The surface to be covered lies on the Enkurin domain of human Enkurin, where several helical stretches and a loop meet a short terminal strand. It mixes greasy side chains with charged ones, and the binder laid across it is a 76-residue miniprotein.

Target sequence: KRNEEIKKAQEDYDRYIQENLKKAAMKRLSDEEREAVLQGLKKNWEEVHKEFQSLSVFIDSIPKKIRKQRLEEEMKQLEHDIGIIEKHKIIYI

Starting binder: MEEAERLYIQSILELFEERLKGNPEKYRIFLKRKEKIEEYLKNGEWEKAREELIKLFARFGGFIGDSSSFSIKLED

A model of the two together, with the target as the first chain:
């Protein structure tokens, strides 16, 4: 009905306003904050890599295979994040 | 203003929570920091809340997923 269309339009507008308010709240990472994020991500990558290396080369169980795969996925995720931080000088969050 | 900043930080916490809940060790660490952030927000300590949020990014990242799943504004 017409009233339902008006209510939906108001809800859509309110959602749009809320999203724009969130975008306006984003702040540029300072040089210090950007470096801190980068160093933290690299440290975490090193910790995951060390755990990955500590696993036996001989895979003798399904749980060990699953853990290796999880660690590999985590390293790839961290490498992606590190790449984003290193690639962009101006980052808002 | 204050409400926008609260909404933004809450949205980031939701993203981290969803990503981390599948890893019990990381989720426990996240929950402790989330509690701190929420306390700072309740007390209006916005600078401290942001400081703790930056530590979340430094520890866990937050840019992962497809390009549309995380609110990052890049200008270069």
């Amino acid at each position: 009905k017409r009233n339902e269309e008006i209510k939906k339009a108001q809800e859509d507008y309110d959602r749009y306003i809320q999203e724009n308010l969130k975008k306006a709240a984003m702040k540029r990472l300072s040089d210090e904050e950007r470096e801190a994020v980068l160093q933290g991500l690299k440290k975490n990558w090193e910790e995951v890599h060390k755990e990955f290396q500590s696993l036996s080369v001989f895979i003798d169980s399904i749980p060990k295979k699953i853990r290796k795969q999880r660690l590999e996925e985590e390293m790839k995720q961290l490498e992606h994040d590190i790449g984003i931080i290193e690639k962009h000088k101006i980052i808002y969050i | 203003m204050e409400e926008a900043e609260r909404l933004y930080i809450q949205s980031i916490l939701e993203l981290f929570e969803e990503r981390l809940k599948g890893n019990p060790e990381k989720y426990r660490i996240f929950l402790k920091r989330k509690e701190k952030i929420e306390e700072y927000l309740k007390n209006g300590e916005w600078e401290k809340a942001r400081e703790e949020l930056i530590k979340l990014f430094a520890r866990f990242g937050g840019f992962i997923g497809d390009s549309s799943s995380f609110s990052i504004k890049l200008e270069d």

Every structure and every effect on binding here comes from computation, not measurement. Each round edits the incumbent, the best binder so far.

## Round 1: S11E, F63L, I64G

Binder Ser11 rests on the target's Lys22, while in a binder loop Phe63 touches target Asp81 and Ile85, and Ile64 touches Gln77. What do S11E, F63L and I64G do together?

The modelled interaction gets stronger, and all three are carried forward. Glu11 adds a salt bridge to Lys22, Leu63 keeps Ile85 and bonds to Asp81 through its backbone, and Gly64 only grazes the target. Charge pairing or a more flexible loop could be responsible.

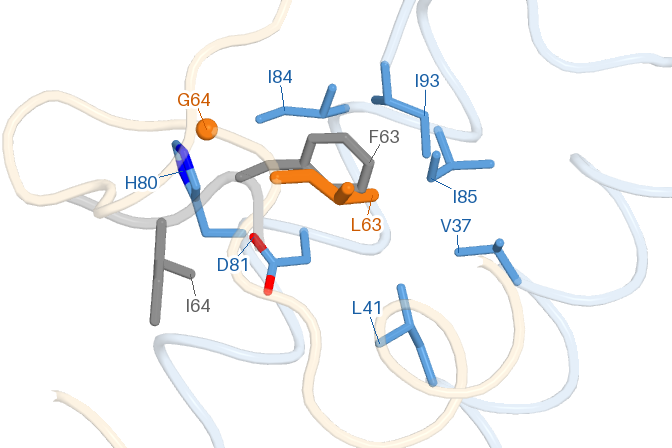
F63L and I64G near target Asp81 and Ile85, with old side chains gray, new ones orange and target residues blue. Here and below, any dashes link polar atoms that lie close in one sampled model; the description keeps to bonds found in a majority of the models.

## Round 2: E75M

Glu75, in the binder's strand, lies against target Ile90, their backbones hydrogen-bonded. Does E75M suit this greasy neighbour?

Predicted binding hardly changes, so the incumbent stays. Met75 touches Ile90, but the pose shifts and backbone bonds to target Ile90 and Tyr92 disappear, perhaps offsetting contacts gained elsewhere.

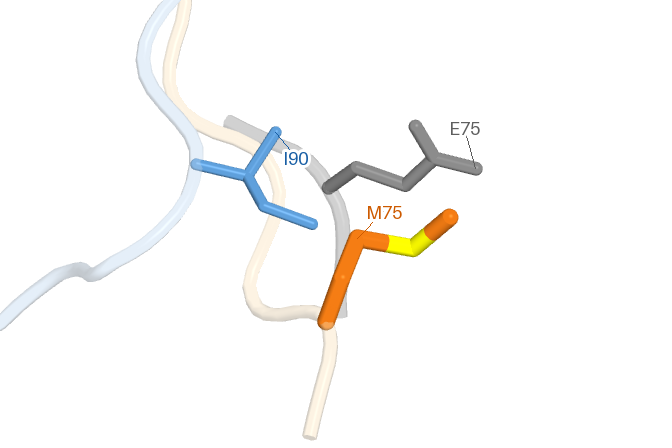
E75M beside target Ile90, with the old binder overlaid on the new pose.

## Round 3: G62L, E75V

The binder's Gly62 offers target Asp81 just a backbone hydrogen bond, and Glu75 still pairs with target Ile90. What comes of G62L and E75V?

By the model, this design is slightly more likely to bind, and it becomes the incumbent. Both backbone bonds survive, Leu62 settles against target Asp81, Ile84 and Ile85, and Val75 also reaches Tyr92. The added nonpolar contact probably helps, though binder Leu63 loses its hold.

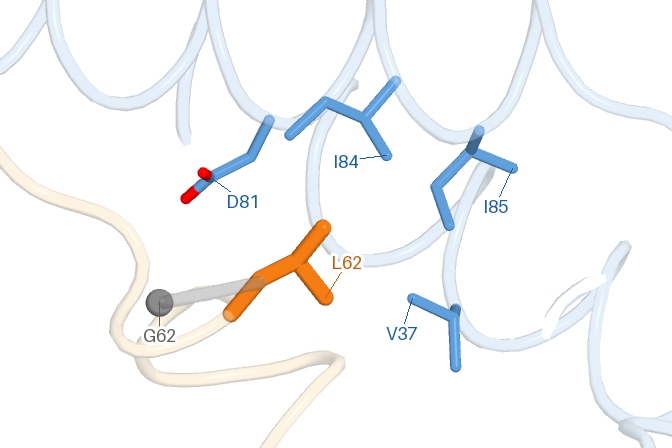
G62L among target Val37, Asp81, Ile84 and Ile85.

## Round 4: F57N, L62N, K73L

Binder Phe57 touches target Ile93, Leu62 covers the Ile84 and Ile85 patch, and Lys73 lies on target Met26 and Tyr92. How do F57N, L62N and K73L fare?

The design is far less likely to bind, by the model, and is dropped. No reliable pose emerges. Polar asparagines plausibly suit the isoleucines poorly, but K73L may share the blame.

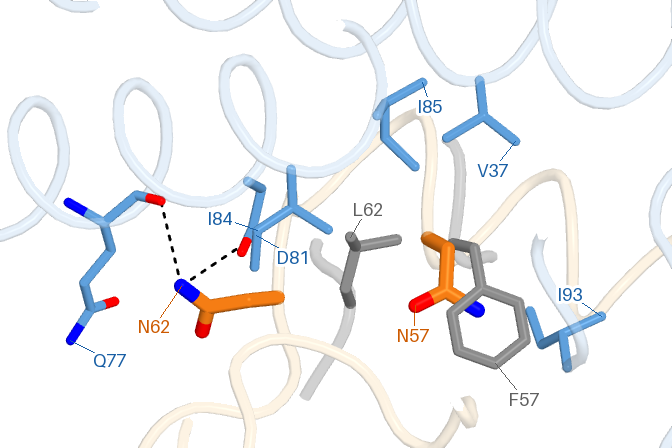
L62N and F57N with target Ile84, Ile85 and Ile93.

## Round 5: S71H

Ser71, in a binder loop, merely brushes target Met26, Tyr92 and Ile93. Can S71H matter there?

It does: the modelled interaction gets stronger, and His71 joins the incumbent. The histidine brushes the same residues just as lightly, so the contacts do not explain the gain.

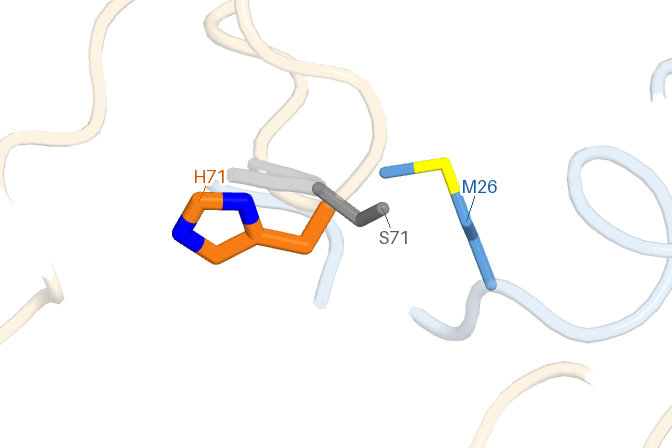
S71H near target Met26.

## Round 6: N23D, I72V

Binder Asn23 makes no lasting contact with the target, whereas Ile72 leans on target Ile93. What follows from N23D and I72V?

The model finds binding about as likely as before, and neither edit is kept. Asp23 stays out of the interface, and the shorter Val72 lets go of Ile93 at little apparent cost.

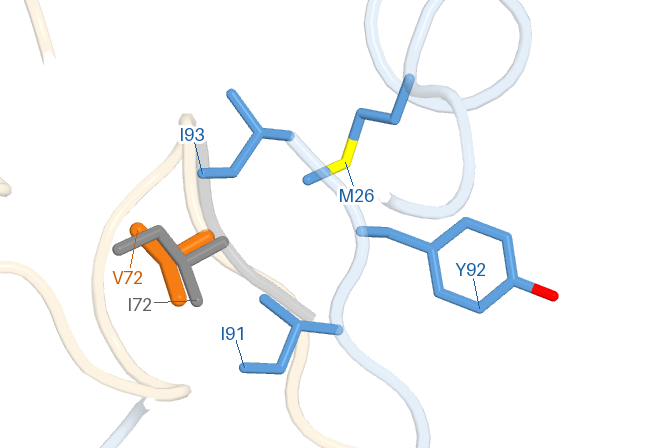
I72V near target Met26, Tyr92 and Ile93.

## Round 7: G64N, H71M

The binder's Gly64 skims target Gln77 and Asp81, and His71 skims Met26, Tyr92 and Ile93. What happens with G64N and H71M?

The modelled interaction gets weaker, leaving the incumbent in place. Yet Asn64 hydrogen-bonds to target Gln77, His80 and Asp81, while Met71 remains peripheral. The loop may need glycine's freedom, or losing His71 may undo its benefit.

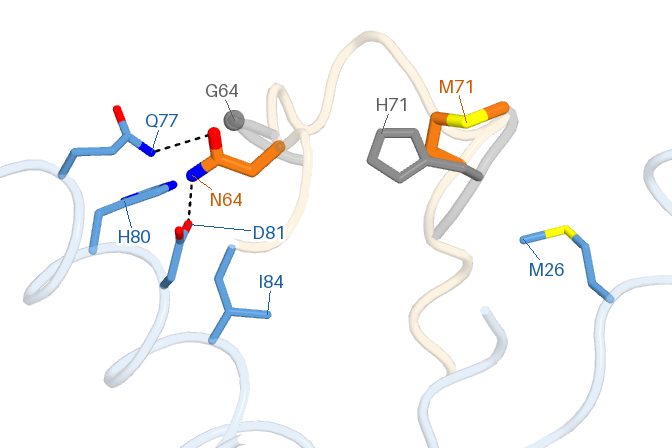
G64N and H71M with target Met26, Gln77, His80 and Asp81.

## Round 8: I72V

Binder Ile72 still rests on target Ile93. What does I72V do alone?

Predicted binding stays about level, and the incumbent is retained. Val72 again slips off Ile93, suggesting that this particular contact contributes little.

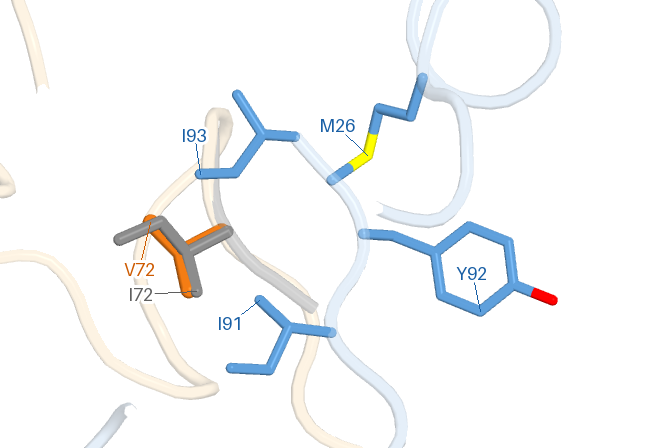
I72V with target Met26, Ile91, Tyr92 and Ile93.

## Round 9: A4W, K73M

Binder Ala4 touches target Leu21, and Lys73 lies across target Met26 and Tyr92, pairing with the latter's backbone. Do the more hydrophobic A4W and K73M help?

The design is slightly less likely to bind, by the model, and is set aside. Both new residues keep the old partners, but binder Glu5 loses its salt bridge to target Lys27, and binder Tyr8 leaves Lys22 and Met26. The bulky tryptophan may be nudging the first helix.

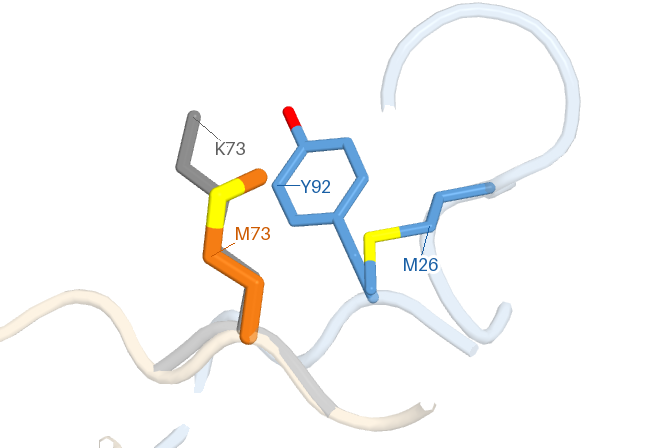
K73M beside target Met26 and Tyr92.

## Round 10: R59K, L62K, K73L

The backbone of binder Arg59 bonds to target Asn44, Leu62 covers target Ile84 and Ile85, and Lys73 meets Met26 and Tyr92. Where do R59K, L62K and K73L lead?

The modelled interaction gets far weaker, and the edits are discarded. In a shifted pose, Lys59 keeps its bond, Lys62 holds only the backbone bond to target Asp81, and Leu73 pairs with target Ile90 instead of Tyr92. A charge at the greasy patch and a slipped strand are both plausible causes.

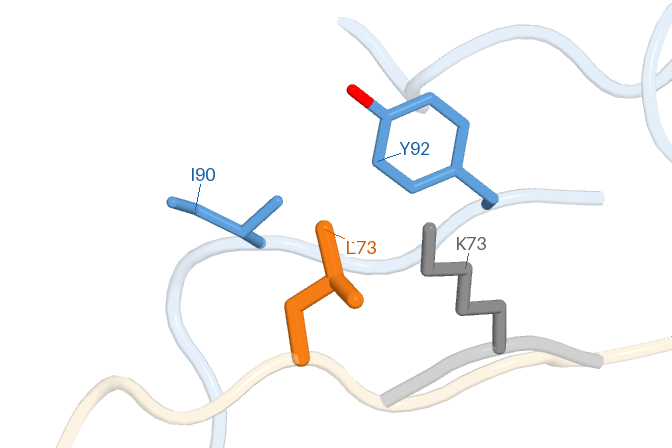
K73L by target Ile90 and Tyr92, with the old binder superimposed on the new pose.

## Round 11: L62T, H71Y

Binder Leu62 sits against target Asp81, Ile84 and Ile85, while His71 hardly reaches the target. What about L62T with H71Y?

By the model, binding becomes less likely, so the incumbent stands. Thr62 adds a hydrogen bond to Asp81 but abandons both isoleucines, and Tyr71 bonds to target Lys22. The new polar contacts seem not to repay the loss of Leu62, His71 or both.

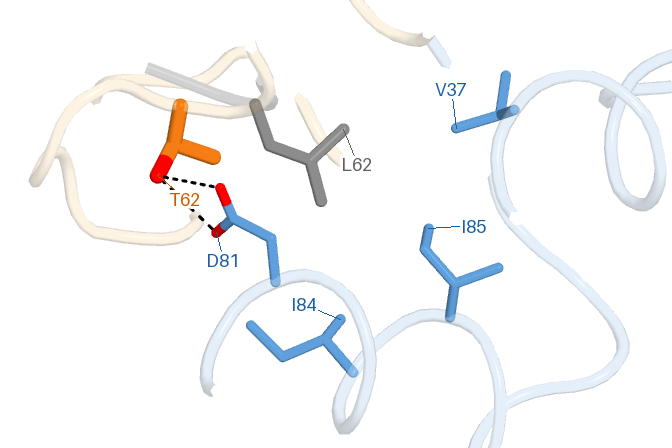
L62T among target Asp81, Ile84 and Ile85.

## Round 12: R19A

Arg19, in the binder's first helix, has no consistent partner on the target. Will R19A register?

The modelled interaction is essentially unchanged, and the edit is not adopted. Ala19 has no partner either, so this side chain probably matters little to the interface.

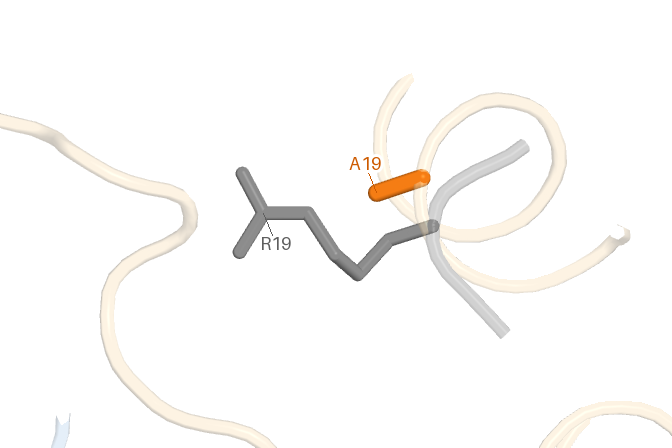
R19A, with no target residue near enough to draw.

## Round 13: K73G, V75L, D76N

At the binder's end, Lys73 touches target Met26 and Tyr92, Val75 touches Ile90 and Tyr92, and Asp76 hydrogen-bonds to His88. How do K73G, V75L and D76N play out?

They weaken the modelled interaction and are left behind. The hydrogen bonds at all three positions persist, but Gly73 has no side chain to pack and Leu75 loses Tyr92. Backbone pairing alone appears insufficient, and glycine may also loosen the strand.

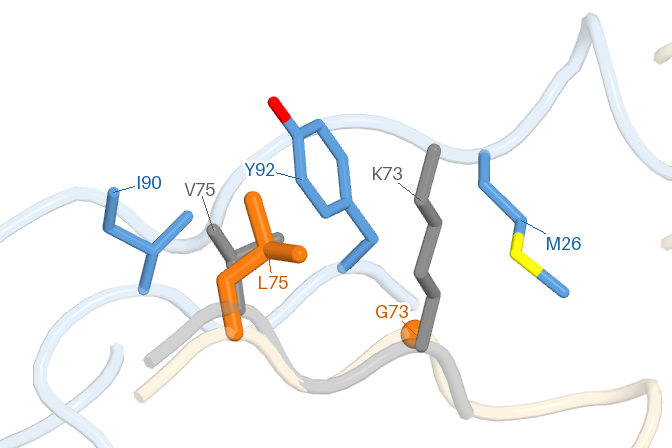
V75L and K73G along target Met26, Ile90 and Tyr92.

## Round 14: E2D

Binder Glu2 has no stable contact with the target. Does shortening it through E2D make a difference?

The design is about as likely to bind, by the model, and the incumbent remains. Asp2 keeps the charge and also lacks a partner, which probably explains the indifference.

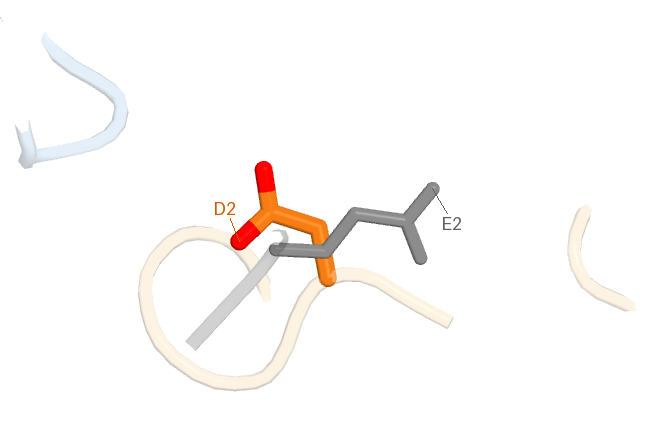
E2D, with no target residue within drawing distance.

## Round 15: R59K, L62I, I72V

Binder Arg59 bonds through its backbone to target Asn44, Leu62 meets Asp81, Ile84 and Ile85, and Ile72 meets Ile93. What do the conservative edits R59K, L62I and I72V bring?

The modelled interaction gets weaker, and none is kept. Those contacts all remain, and Ile62 even adds Ile93, so they offer no clear explanation. Since I72V alone is neutral, suspicion falls on isoleucine's different branching at position 62, on R59K, or on the combination.

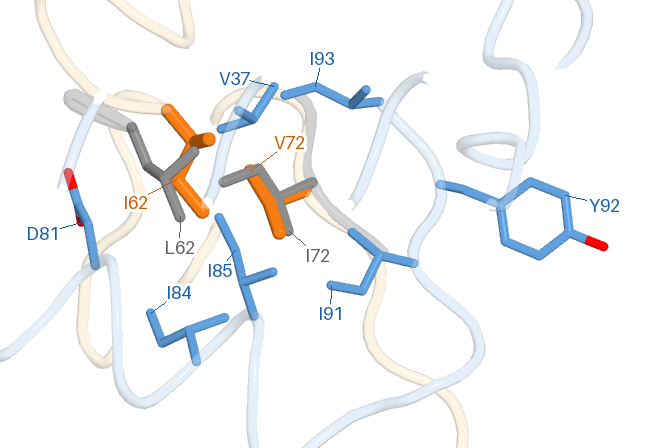
L62I and I72V with target Asp81, Ile84, Ile85 and Ile93.

## Round 16: Y8M, L74S

The binder's Tyr8 spans target Lys22, Ala25, Met26 and Ile93, and Leu74 nestles against target Ile84, His88 and Ile91. What results from Y8M and L74S?

Binding is less likely, by the model, and the incumbent carries on. Met8 misses Ala25, while Ser74 hydrogen-bonds to His88 but loses both isoleucines. Reduced nonpolar coverage at either site is a likely reason.

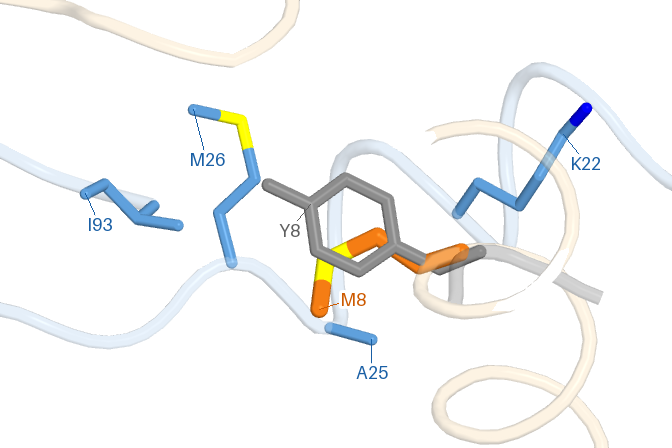
Y8M against target Lys22, Ala25, Met26 and Ile93.

## Round 17: E11Y, F57L, V75L

Binder Glu11 forms a salt bridge with target Lys22, Phe57 touches Ile93, and Val75 touches Ile90 and Tyr92. How does the design respond to E11Y, F57L and V75L?

The modelled interaction holds roughly steady, so the incumbent is unchanged. Tyr11 rests on Lys22 without the salt bridge, Leu57 keeps Ile93 and adds target Val37, and Leu75 loses Tyr92. These positions may be tolerant, or gains and losses may cancel.

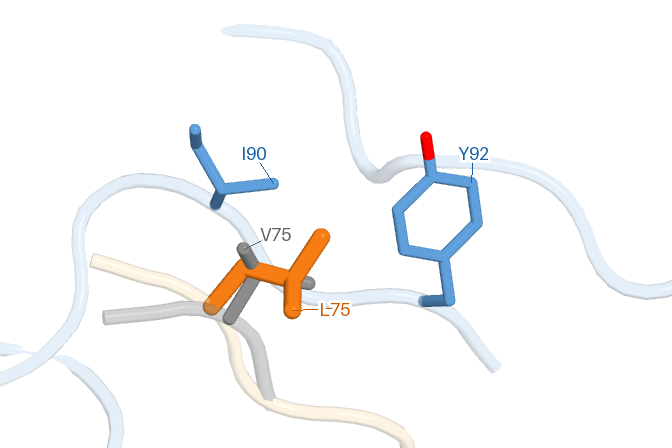
V75L beside target Ile90 and Tyr92.

## What this target wants

The best design overall is the incumbent from round 5, carrying S11E, G62L, F63L, I64G, S71H and E75V. By the model it is far more likely to bind than the starting binder, with moderate confidence in the predicted interface.

Final binder: MEEAERLYIQEILELFEERLKGNPEKYRIFLKRKEKIEEYLKNGEWEKAREELIKLFARFGLLGGDSSSFHIKLVD

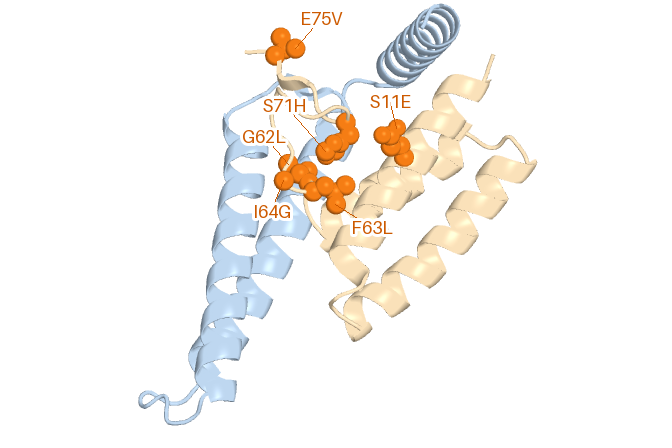
The final complex, with the target pale blue, the binder pale orange and side chains that differ from the start as orange spheres.

The predictions favor a binder strand that pairs with the backbone of target Ile90 and Tyr92 and covers the neighbouring side chains. In the binder, that means the long Lys73, a hydrophobic Leu74 and a compact Val75. They also favor leucine at binder position 62, over target Ile84 and Ile85. Every design replacing it fares worse, even with isoleucine, though always alongside other edits.

Around this core, the favored binder lays aromatic Tyr8 across target Lys22, Ala25 and Met26, and a hydrophobic residue 57 against target Ile93. Its Glu5, Glu11, Lys26 and Arg50 meet opposite charges on target Lys27, Lys22, Glu74 and Glu33, although the Glu11 bridge appears replaceable. S71H is the only edit with an isolated predicted benefit, and Gly64 seems worth keeping.

The predictions argue against polar or charged side chains facing the target's isoleucines, against stripping side chains from the binder's strand, and against trading nonpolar coverage for extra hydrogen bonds.